# Tuning a minibinder against a DUF5659 protein

The target, a DUF5659 domain-containing protein from the Microgenomates group, possibly just one domain of it: MNPNNPNETYTKDLAHAAALLTAGIKLIRLEREANFYWFVFDIKGANEVTNAYFSGELQQPVKQYSMNMRFLKDRLFAER

The starting design, an 87-residue minibinder: NLPLSRKEQEKQAKKIIRKALKKLGFSKKQIKEIVKKMFGQGHLGDLVVMLNHGLTIAKEFGYINEKQLKKSKKKSKKIIKEVLKEQ

This is the structural model for those sequences.
């Protein structure tokens, strides 16, 4: 339940963002703050992934996860 | 819609989560430590998902056991609804 931004979810945690991307959740944009960026994802399907990620129960293909981590790191460097 | 800055959204989420944890029986000291950890990890989204994240942290800190965690997660949607109606 997200009363202010019902269609989006936000994380500044690169590992969490990579898990979302690997699960097929759509990355919408990077949103700039003074010292960091929010990864902004579509909420559709994201809650289940986020629940599993923080509970320690999420299982994902290691190579896909690693490649998505690299993609997000490259995306961050492009925003500098 | 009336979009909030991410800073204001985080502030509102912290307020709601603190109230929800109080309704679940956590002490003021416990709530402070849970909220510090969960918002340090930088997730901002569905309030029920966020509360469940906080409850998992509570278990990691030893404030509740696995049985209590599962029981509290079953209440999380109701508790969030109650807090939101009180705003």

The site on the target spans strands (Thr9, Tyr10, Thr11, Glu31, Trp38), helices (His16, Asn47, Thr50, Asn51, Phe54) and loops, including the N-terminal tail. The binder meets it mainly with its first helix, a loop around residues 42 to 47, and its third helix.

All structures and binding effects here are computed, with nothing measured in a lab. Each mutant is built on, and compared with, the best design so far, called the current lead.

## 1. What does changing glutamine 9 to leucine do?

Gln9, in the binder's first helix, hydrogen-bonds to the target's Asn5.

Result: The mutant ranks far worse, and the model cannot place it confidently. Leucine's side chain forms no hydrogen bonds, which may explain the loss.

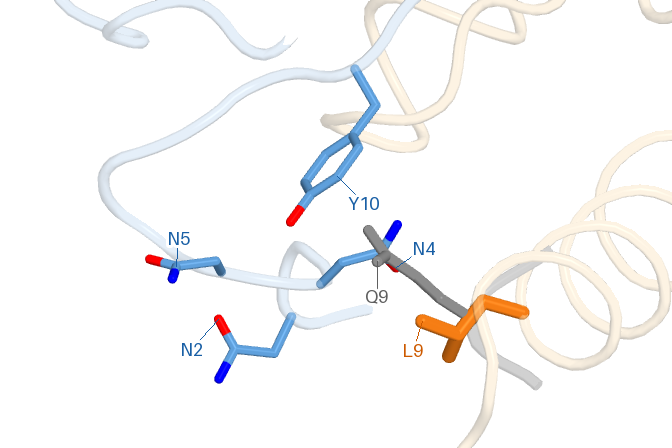
Glutamine 9 to leucine near the target's Asn5 and Tyr10, with the old side chain gray, the new one orange and target residues blue. Here and below, any dashes link polar atoms that lie close in one sampled model; the discussion ignores those that don't recur across predictions.

## 2. What about glycine 42 to glutamine with glycine 45 to valine?

Both sit in the binder's loop. Gly42 makes a backbone-to-backbone hydrogen bond with the target's Lys12, while Gly45 grazes its Asn2 and Thr9.

Result: Binding is much less likely by the model, with no reliable pose. Glycine allows close approaches and unusual backbone angles, so either replacement could disturb the loop.

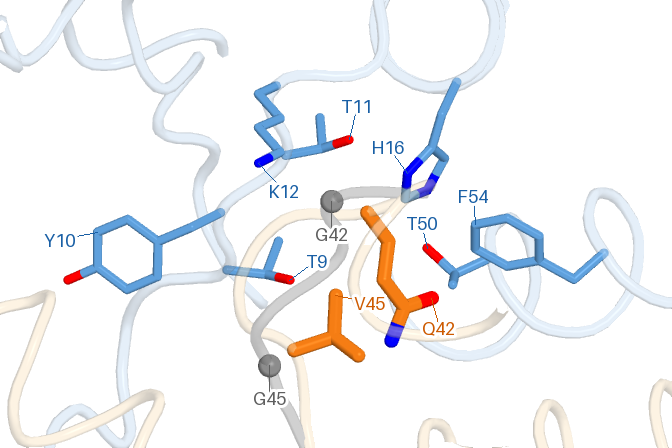
Glycine 42 to glutamine and glycine 45 to valine, laid onto the earlier pose near the target's Thr9, Tyr10 and Lys12.

## 3. How does aspartate 46 to asparagine fare?

The loop's Asp46 rests against the target's Met1 and hydrogen-bonds to its backbone.

Result: The modelled interaction gets stronger, making this the current lead. Asn46 lies against the target's Asn47 instead. The binder's Leu4, Gln12 and Ile16 pick up the target's Pro3, while Leu4 leaves its Asn4 and Arg6 stops packing on its Glu31. A neutral amide is probably easier to tuck into this interface than a charge.

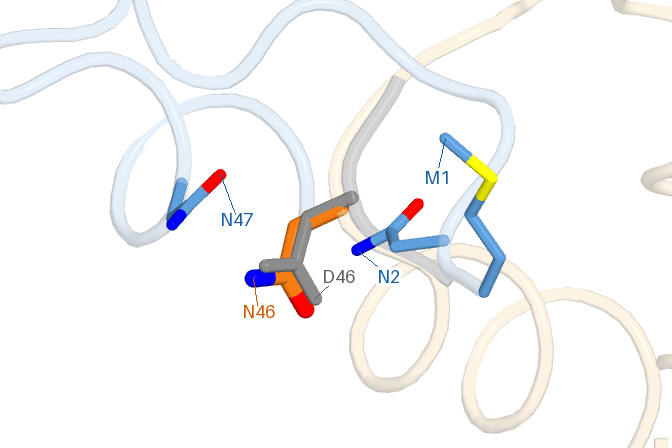
Aspartate 46 to asparagine, with the target's Met1, Asn2 and Asn47.

## 4. What follows from asparagine 52 to serine plus leucine 84 to phenylalanine?

Asn52, in the binder's third helix, brushes the target's Asn51. Leu84, in the fourth, just reaches the target's Met1 and Asn2.

Result: The pair is expected to hurt. Ser52 still skims the target's Asn51 and Phe84 its Met1, so the contacts offer little explanation.

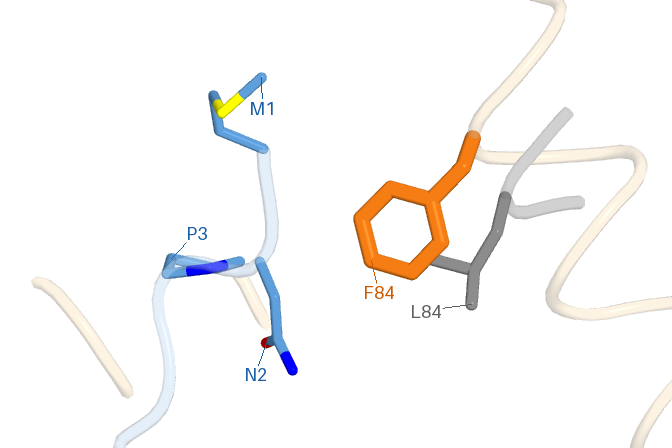
Leucine 84 to phenylalanine, with the target's Met1, Asn2 and Pro3.

## 5. What happens with glycine 45 to alanine?

In the current lead, Gly45 hydrogen-bonds through its backbone to the target's Asn4.

Result: The modelled interaction gets much weaker. That bond survives, and the binder's Arg6, Gln9 and His43 gain others. However, its Val49 loses the target's Thr50 and Asn51, and its Leu4 loses Pro3. Even a methyl group seems enough to shift the fit, at a cost the new bonds do not repay.

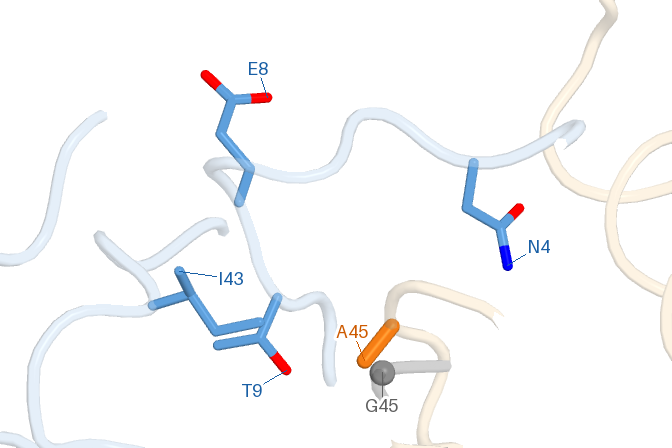
Glycine 45 to alanine, with the target's Asn4, Glu8, Thr9 and Ile43.

## 6. What does histidine 43 to tyrosine do?

His43 reaches from the binder's loop to the target's His16, Thr50 and Phe54.

Result: This change is expected to help, and the mutant becomes the current lead. Tyr43 keeps the same partners, and the binder's Arg6 settles against the target's Glu31 again. The larger ring plausibly fills this partly aromatic patch better.

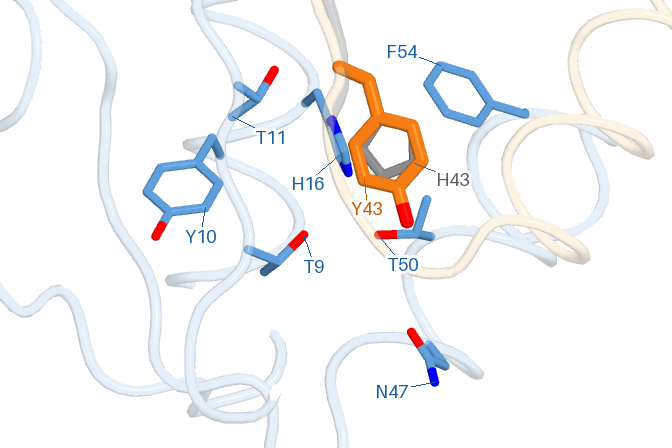
Histidine 43 to tyrosine, with target residues including His16, Thr50 and Phe54.

## 7. How about asparagine 46 to glutamate?

The binder's Asn46 leans on the target's Asn47.

Result: The mutant is far less likely to bind, by the model, and its placement is uncertain. Glutamate is longer and restores the negative charge, which this spot may tolerate poorly.

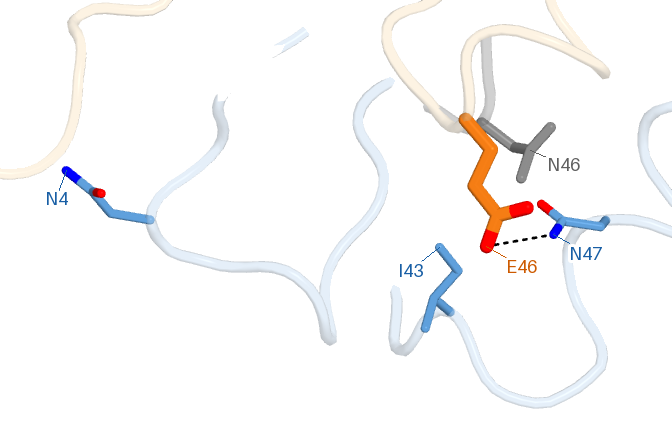
Asparagine 46 to glutamate, with the target's Asn4, Ile43 and Asn47.

## 8. What comes of valine 49 to threonine?

Val49, in the binder's third helix, nestles among the target's Asn47, Thr50 and Asn51.

Result: It ranks far worse, without a trustworthy pose. Threonine has nearly valine's shape but trades a methyl for a hydroxyl. That suggests nonpolar contact matters here, even among polar neighbors.

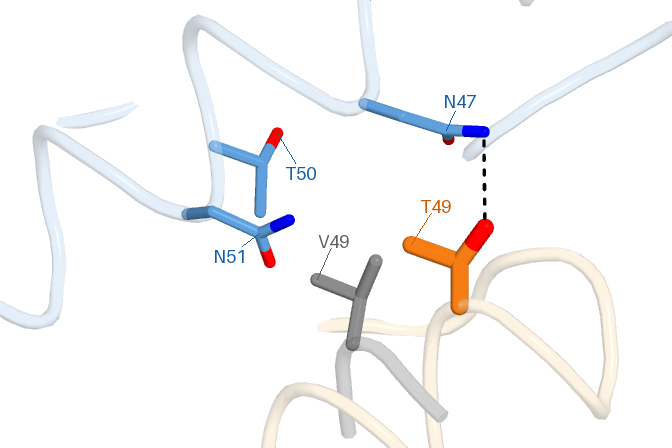
Valine 49 to threonine, with the target's Asn47, Thr50 and Asn51.

## 9. What if asparagine 46 to glutamate and valine 49 to threonine come together?

Both original residues contact the target's Asn47, and Val49 also touches its Thr50 and Asn51.

Result: The model again ranks the mutant far worse and finds no dependable pose. Neither change compensates for the other.

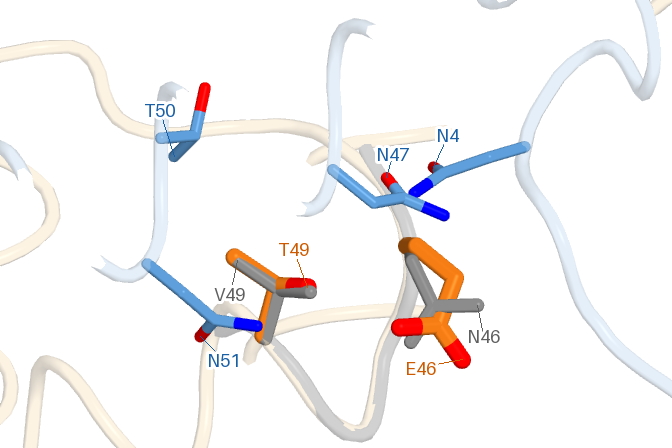
Asparagine 46 to glutamate and valine 49 to threonine, laid onto the earlier pose by the target's Asn47, Thr50 and Asn51.

## 10. How does tyrosine 43 to serine fare?

The binder's Tyr43 covers the target's His16, Thr50 and Phe54.

Result: This is expected to hurt badly, and no convincing pose emerges. Serine is probably too small to span a patch that both histidine and tyrosine reach.

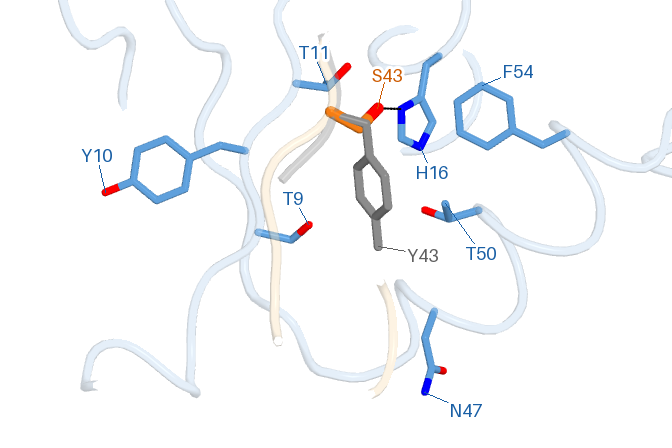
Tyrosine 43 to serine, with target residues including His16, Thr50 and Phe54.

## 11. What about leucine 4 to tyrosine with glycine 45 to glutamate?

Near the binder's N-terminus, Leu4 touches the target's Pro3. Gly45's backbone bonds to the target's Asn4.

Result: Binding becomes much less likely in the model, which cannot settle on a pose. Given the alanine mutant, crowding at position 45 is a reasonable suspect, but the tyrosine's share is unknown.

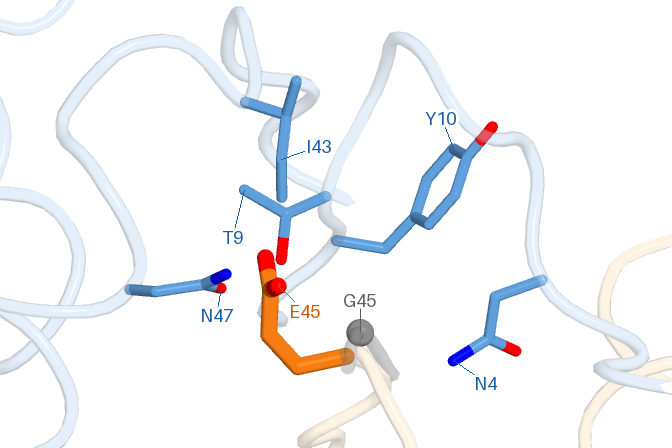
Glycine 45 to glutamate, laid onto the earlier pose near the target's Asn4, Thr9 and Asn47.

## 12. What does leucine 44 to phenylalanine do?

The loop's Leu44 hydrogen-bonds through its backbone to the target's Thr9 and Tyr10. It also presses against that tyrosine and Trp38.

Result: The mutant ranks far worse, with no confident placement. A rigid ring may not fit where leucine does, and could pull the backbone bonds out of line.

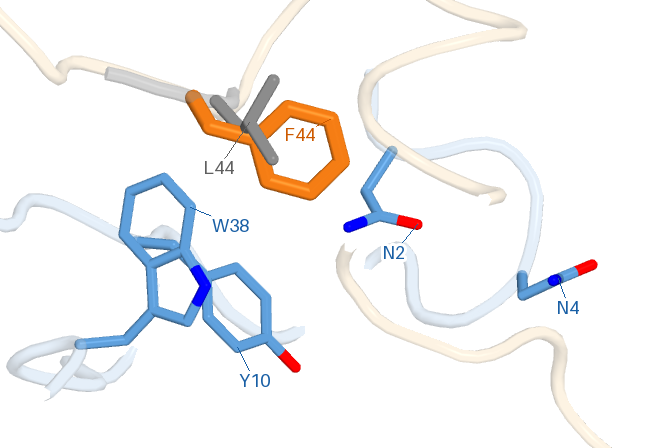
Leucine 44 to phenylalanine, with the target's Asn2, Asn4, Tyr10 and Trp38.

## 13. What happens with glycine 42 to tyrosine?

Gly42's backbone now hydrogen-bonds to the target's Thr11 and Lys12.

Result: A large drop in binding is predicted, and the pose is unresolved. As with the earlier glutamine, a side chain here may obstruct the close approach of the two backbones.

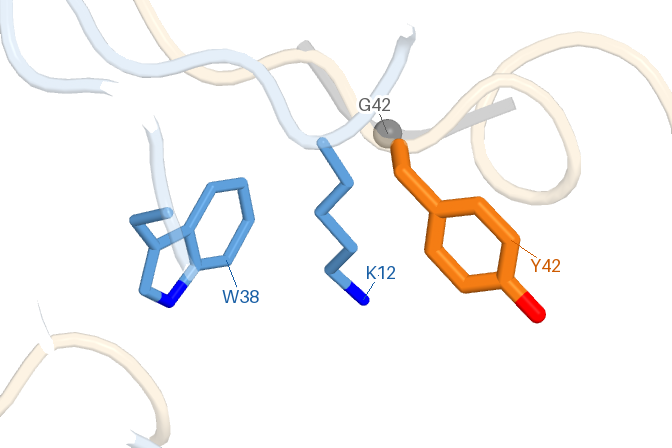
Glycine 42 to tyrosine, with the target's Lys12 and Trp38.

## 14. How about leucine 4 to glutamate?

The binder's Leu4 sits against the target's Pro3.

Result: The modelled interaction gets weaker. Glu4 holds no consistent contact with the target, probably because a charged side chain is a poor partner for proline's nonpolar ring.

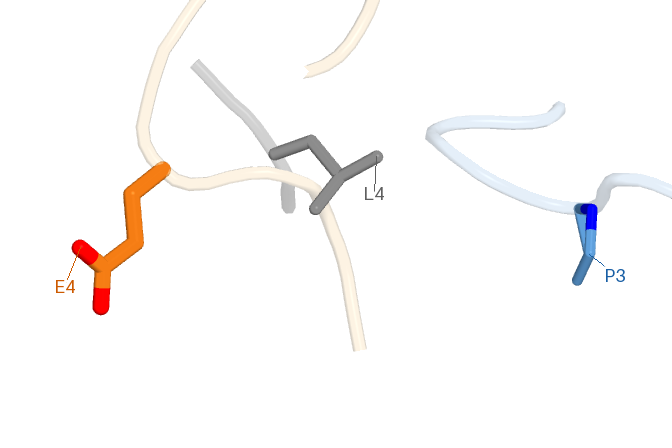
Leucine 4 to glutamate, with the target's Pro3.

## 15. What comes of asparagine 46 to aspartate?

This restores the starting residue with Tyr43 now in place. Asn46 contacts the target's Asn47.

Result: The reversal ranks far worse. Asp46 only grazes the target's Asn47. The binder's Tyr43 gains a hydrogen bond to the target's Thr9, but Gln9 leaves the target's Tyr10 and Gly42 loses its bond to Thr11. Aspartate and asparagine are nearly the same size, so charge is the likely cause.

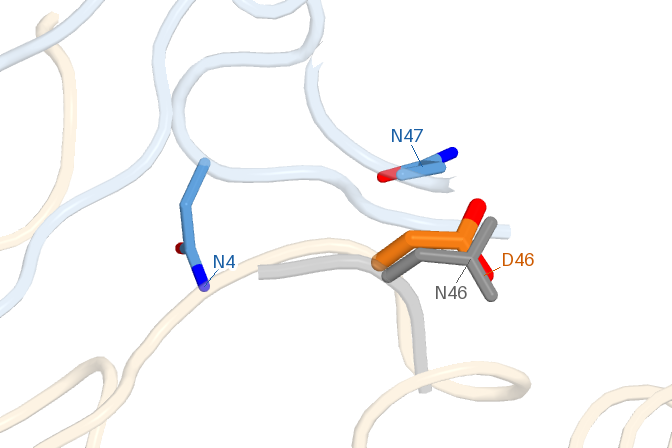
Asparagine 46 to aspartate, with the target's Asn4 and Asn47.

## 16. What follows from valine 48 to glutamate plus threonine 56 to asparagine?

Both lie in the binder's third helix. Val48 has no lasting target contact, and Thr56 just brushes the target's Phe54.

Result: The pair ranks better and is carried forward in the current lead. Glu48 has no lasting contact either, while Asn56 hydrogen-bonds to the backbone of the target's Phe54 and lies against Ser55. That bond may contribute, and so may a more water-friendly residue at 48, but neither change is tested alone.

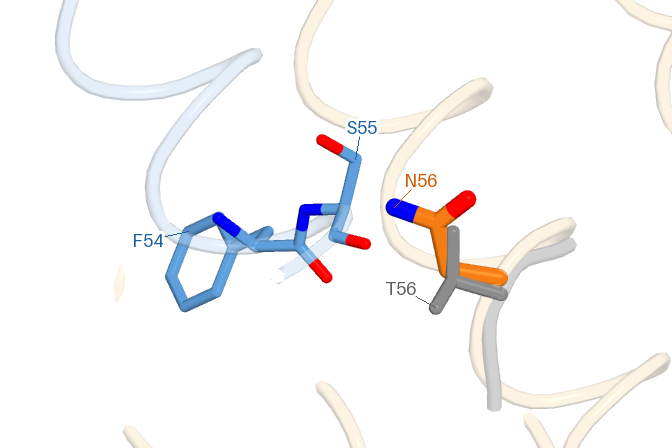
Threonine 56 to asparagine, with the target's Phe54 and Ser55.

## 17. How do asparagine 46 to glutamate and valine 49 to threonine fare on this lead?

As before, the binder's Asn46 touches the target's Asn47, and Val49 meets its Asn47, Thr50 and Asn51.

Result: The modelled interaction gets much weaker, although this time there is a pose to inspect. Both new residues hydrogen-bond to the target's Asn47. Glu46 also lies against the target's Ile43 and Asn47, while Thr49 packs only on Thr50. The new bonds apparently cannot offset the added charge and reduced packing.

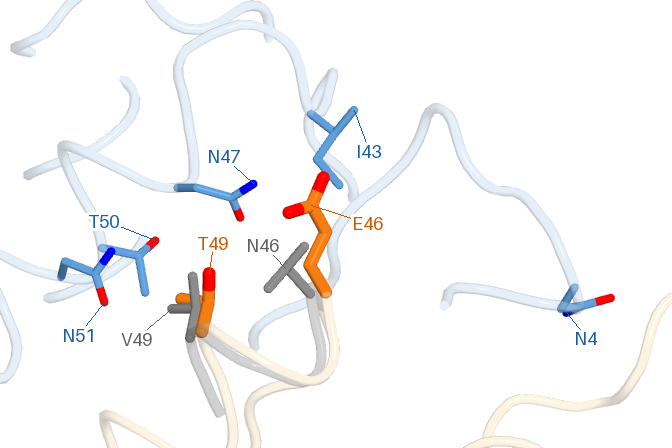
Asparagine 46 to glutamate and valine 49 to threonine, with the target's Ile43, Asn47, Thr50 and Asn51.

## 18. What does asparagine 1 to glutamine do?

Asn1, the binder's first residue, has no stable contact with the target.

Result: The ranking is essentially unchanged, and the lead keeps Asn1. Gln1 makes no stable contact either, as one might expect of a conservative change away from the interface.

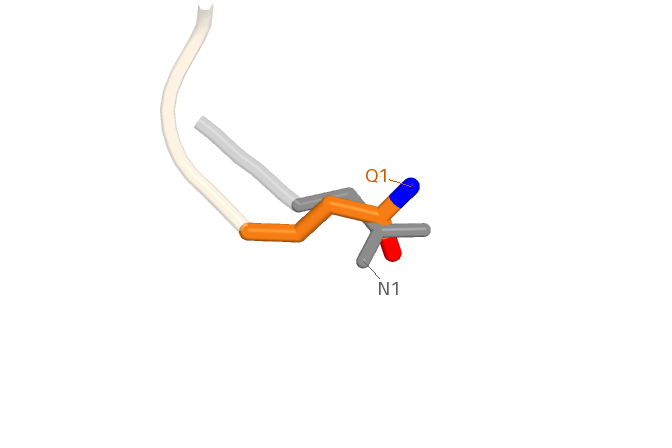
Asparagine 1 to glutamine, with no target residue close enough to show.

## 19. What about isoleucine 16 to phenylalanine with tyrosine 43 to glutamate?

Ile16, in the binder's first helix, has no persistent target contact in this lead. Tyr43 lies on the target's His16, Thr50 and Phe54.

Result: The pair is expected to hurt greatly, and the model finds no reliable pose. Losing the ring at 43 could account for this, as with serine, though Phe16 may contribute.

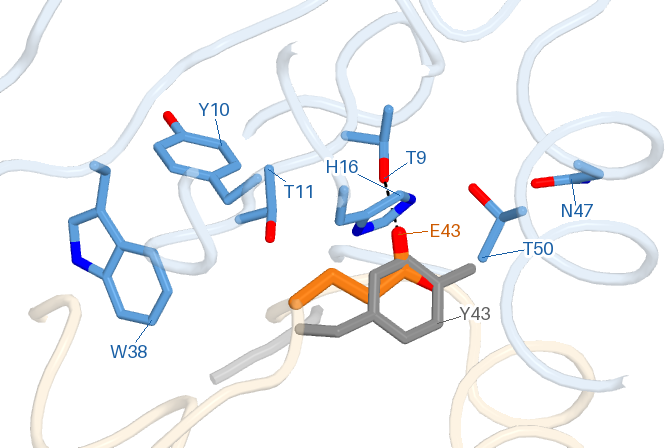
Tyrosine 43 to glutamate, with target residues including His16, Trp38 and Thr50.

## What this target wants

The best design overall is mutant 16: NLPLSRKEQEKQAKKIIRKALKKLGFSKKQIKEIVKKMFGQGYLGNLEVMLNHGLNIAKEFGYINEKQLKKSKKKSKKIIKEVLKEQ

It carries histidine 43 to tyrosine, aspartate 46 to asparagine, valine 48 to glutamate and threonine 56 to asparagine. It ranks far better than the start, with a confidently predicted interface.

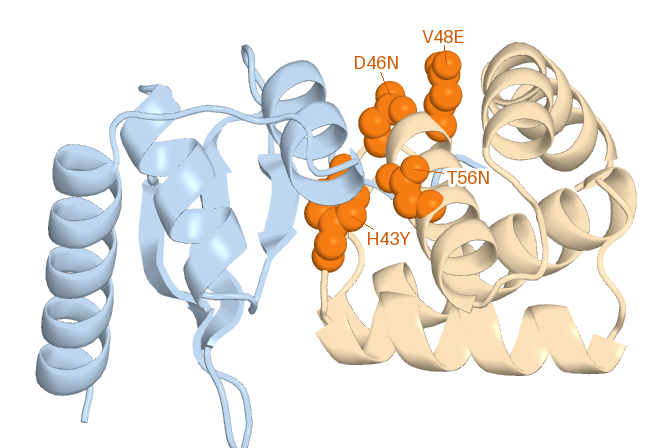
The final complex, with the target pale blue, the binder pale orange and side chains that differ from the start as orange spheres.

The predictions favor a binder loop that lies close along the target's Thr9 to Lys12, held by backbone hydrogen bonds from Gly42 and Leu44. They prefer glycine at binder positions 42 and 45, and leucine at 44 against the target's Tyr10 and Trp38. Position 43 does best with an aromatic tyrosine over the target's His16, Thr50 and Phe54. Beside the target's Asn47, a neutral amide suits position 46 and a nonpolar valine suits 49.

Around that core, the predictions favor keeping the binder's Leu4 and Gln9. Its Asn56, which bonds to the target's Phe54 backbone, is supported only together with Glu48. The binder's Arg6 forms a salt bridge with the target's Glu31 and packs on Tyr10 and Trp38, while its His53 meets Phe54, though neither is varied here.

The changes to avoid, by these predictions, are added bulk at binder positions 42, 44 and 45, loss of the ring at 43, negative charge at 4 or 46, and trading valine's packing at 49 for a hydroxyl.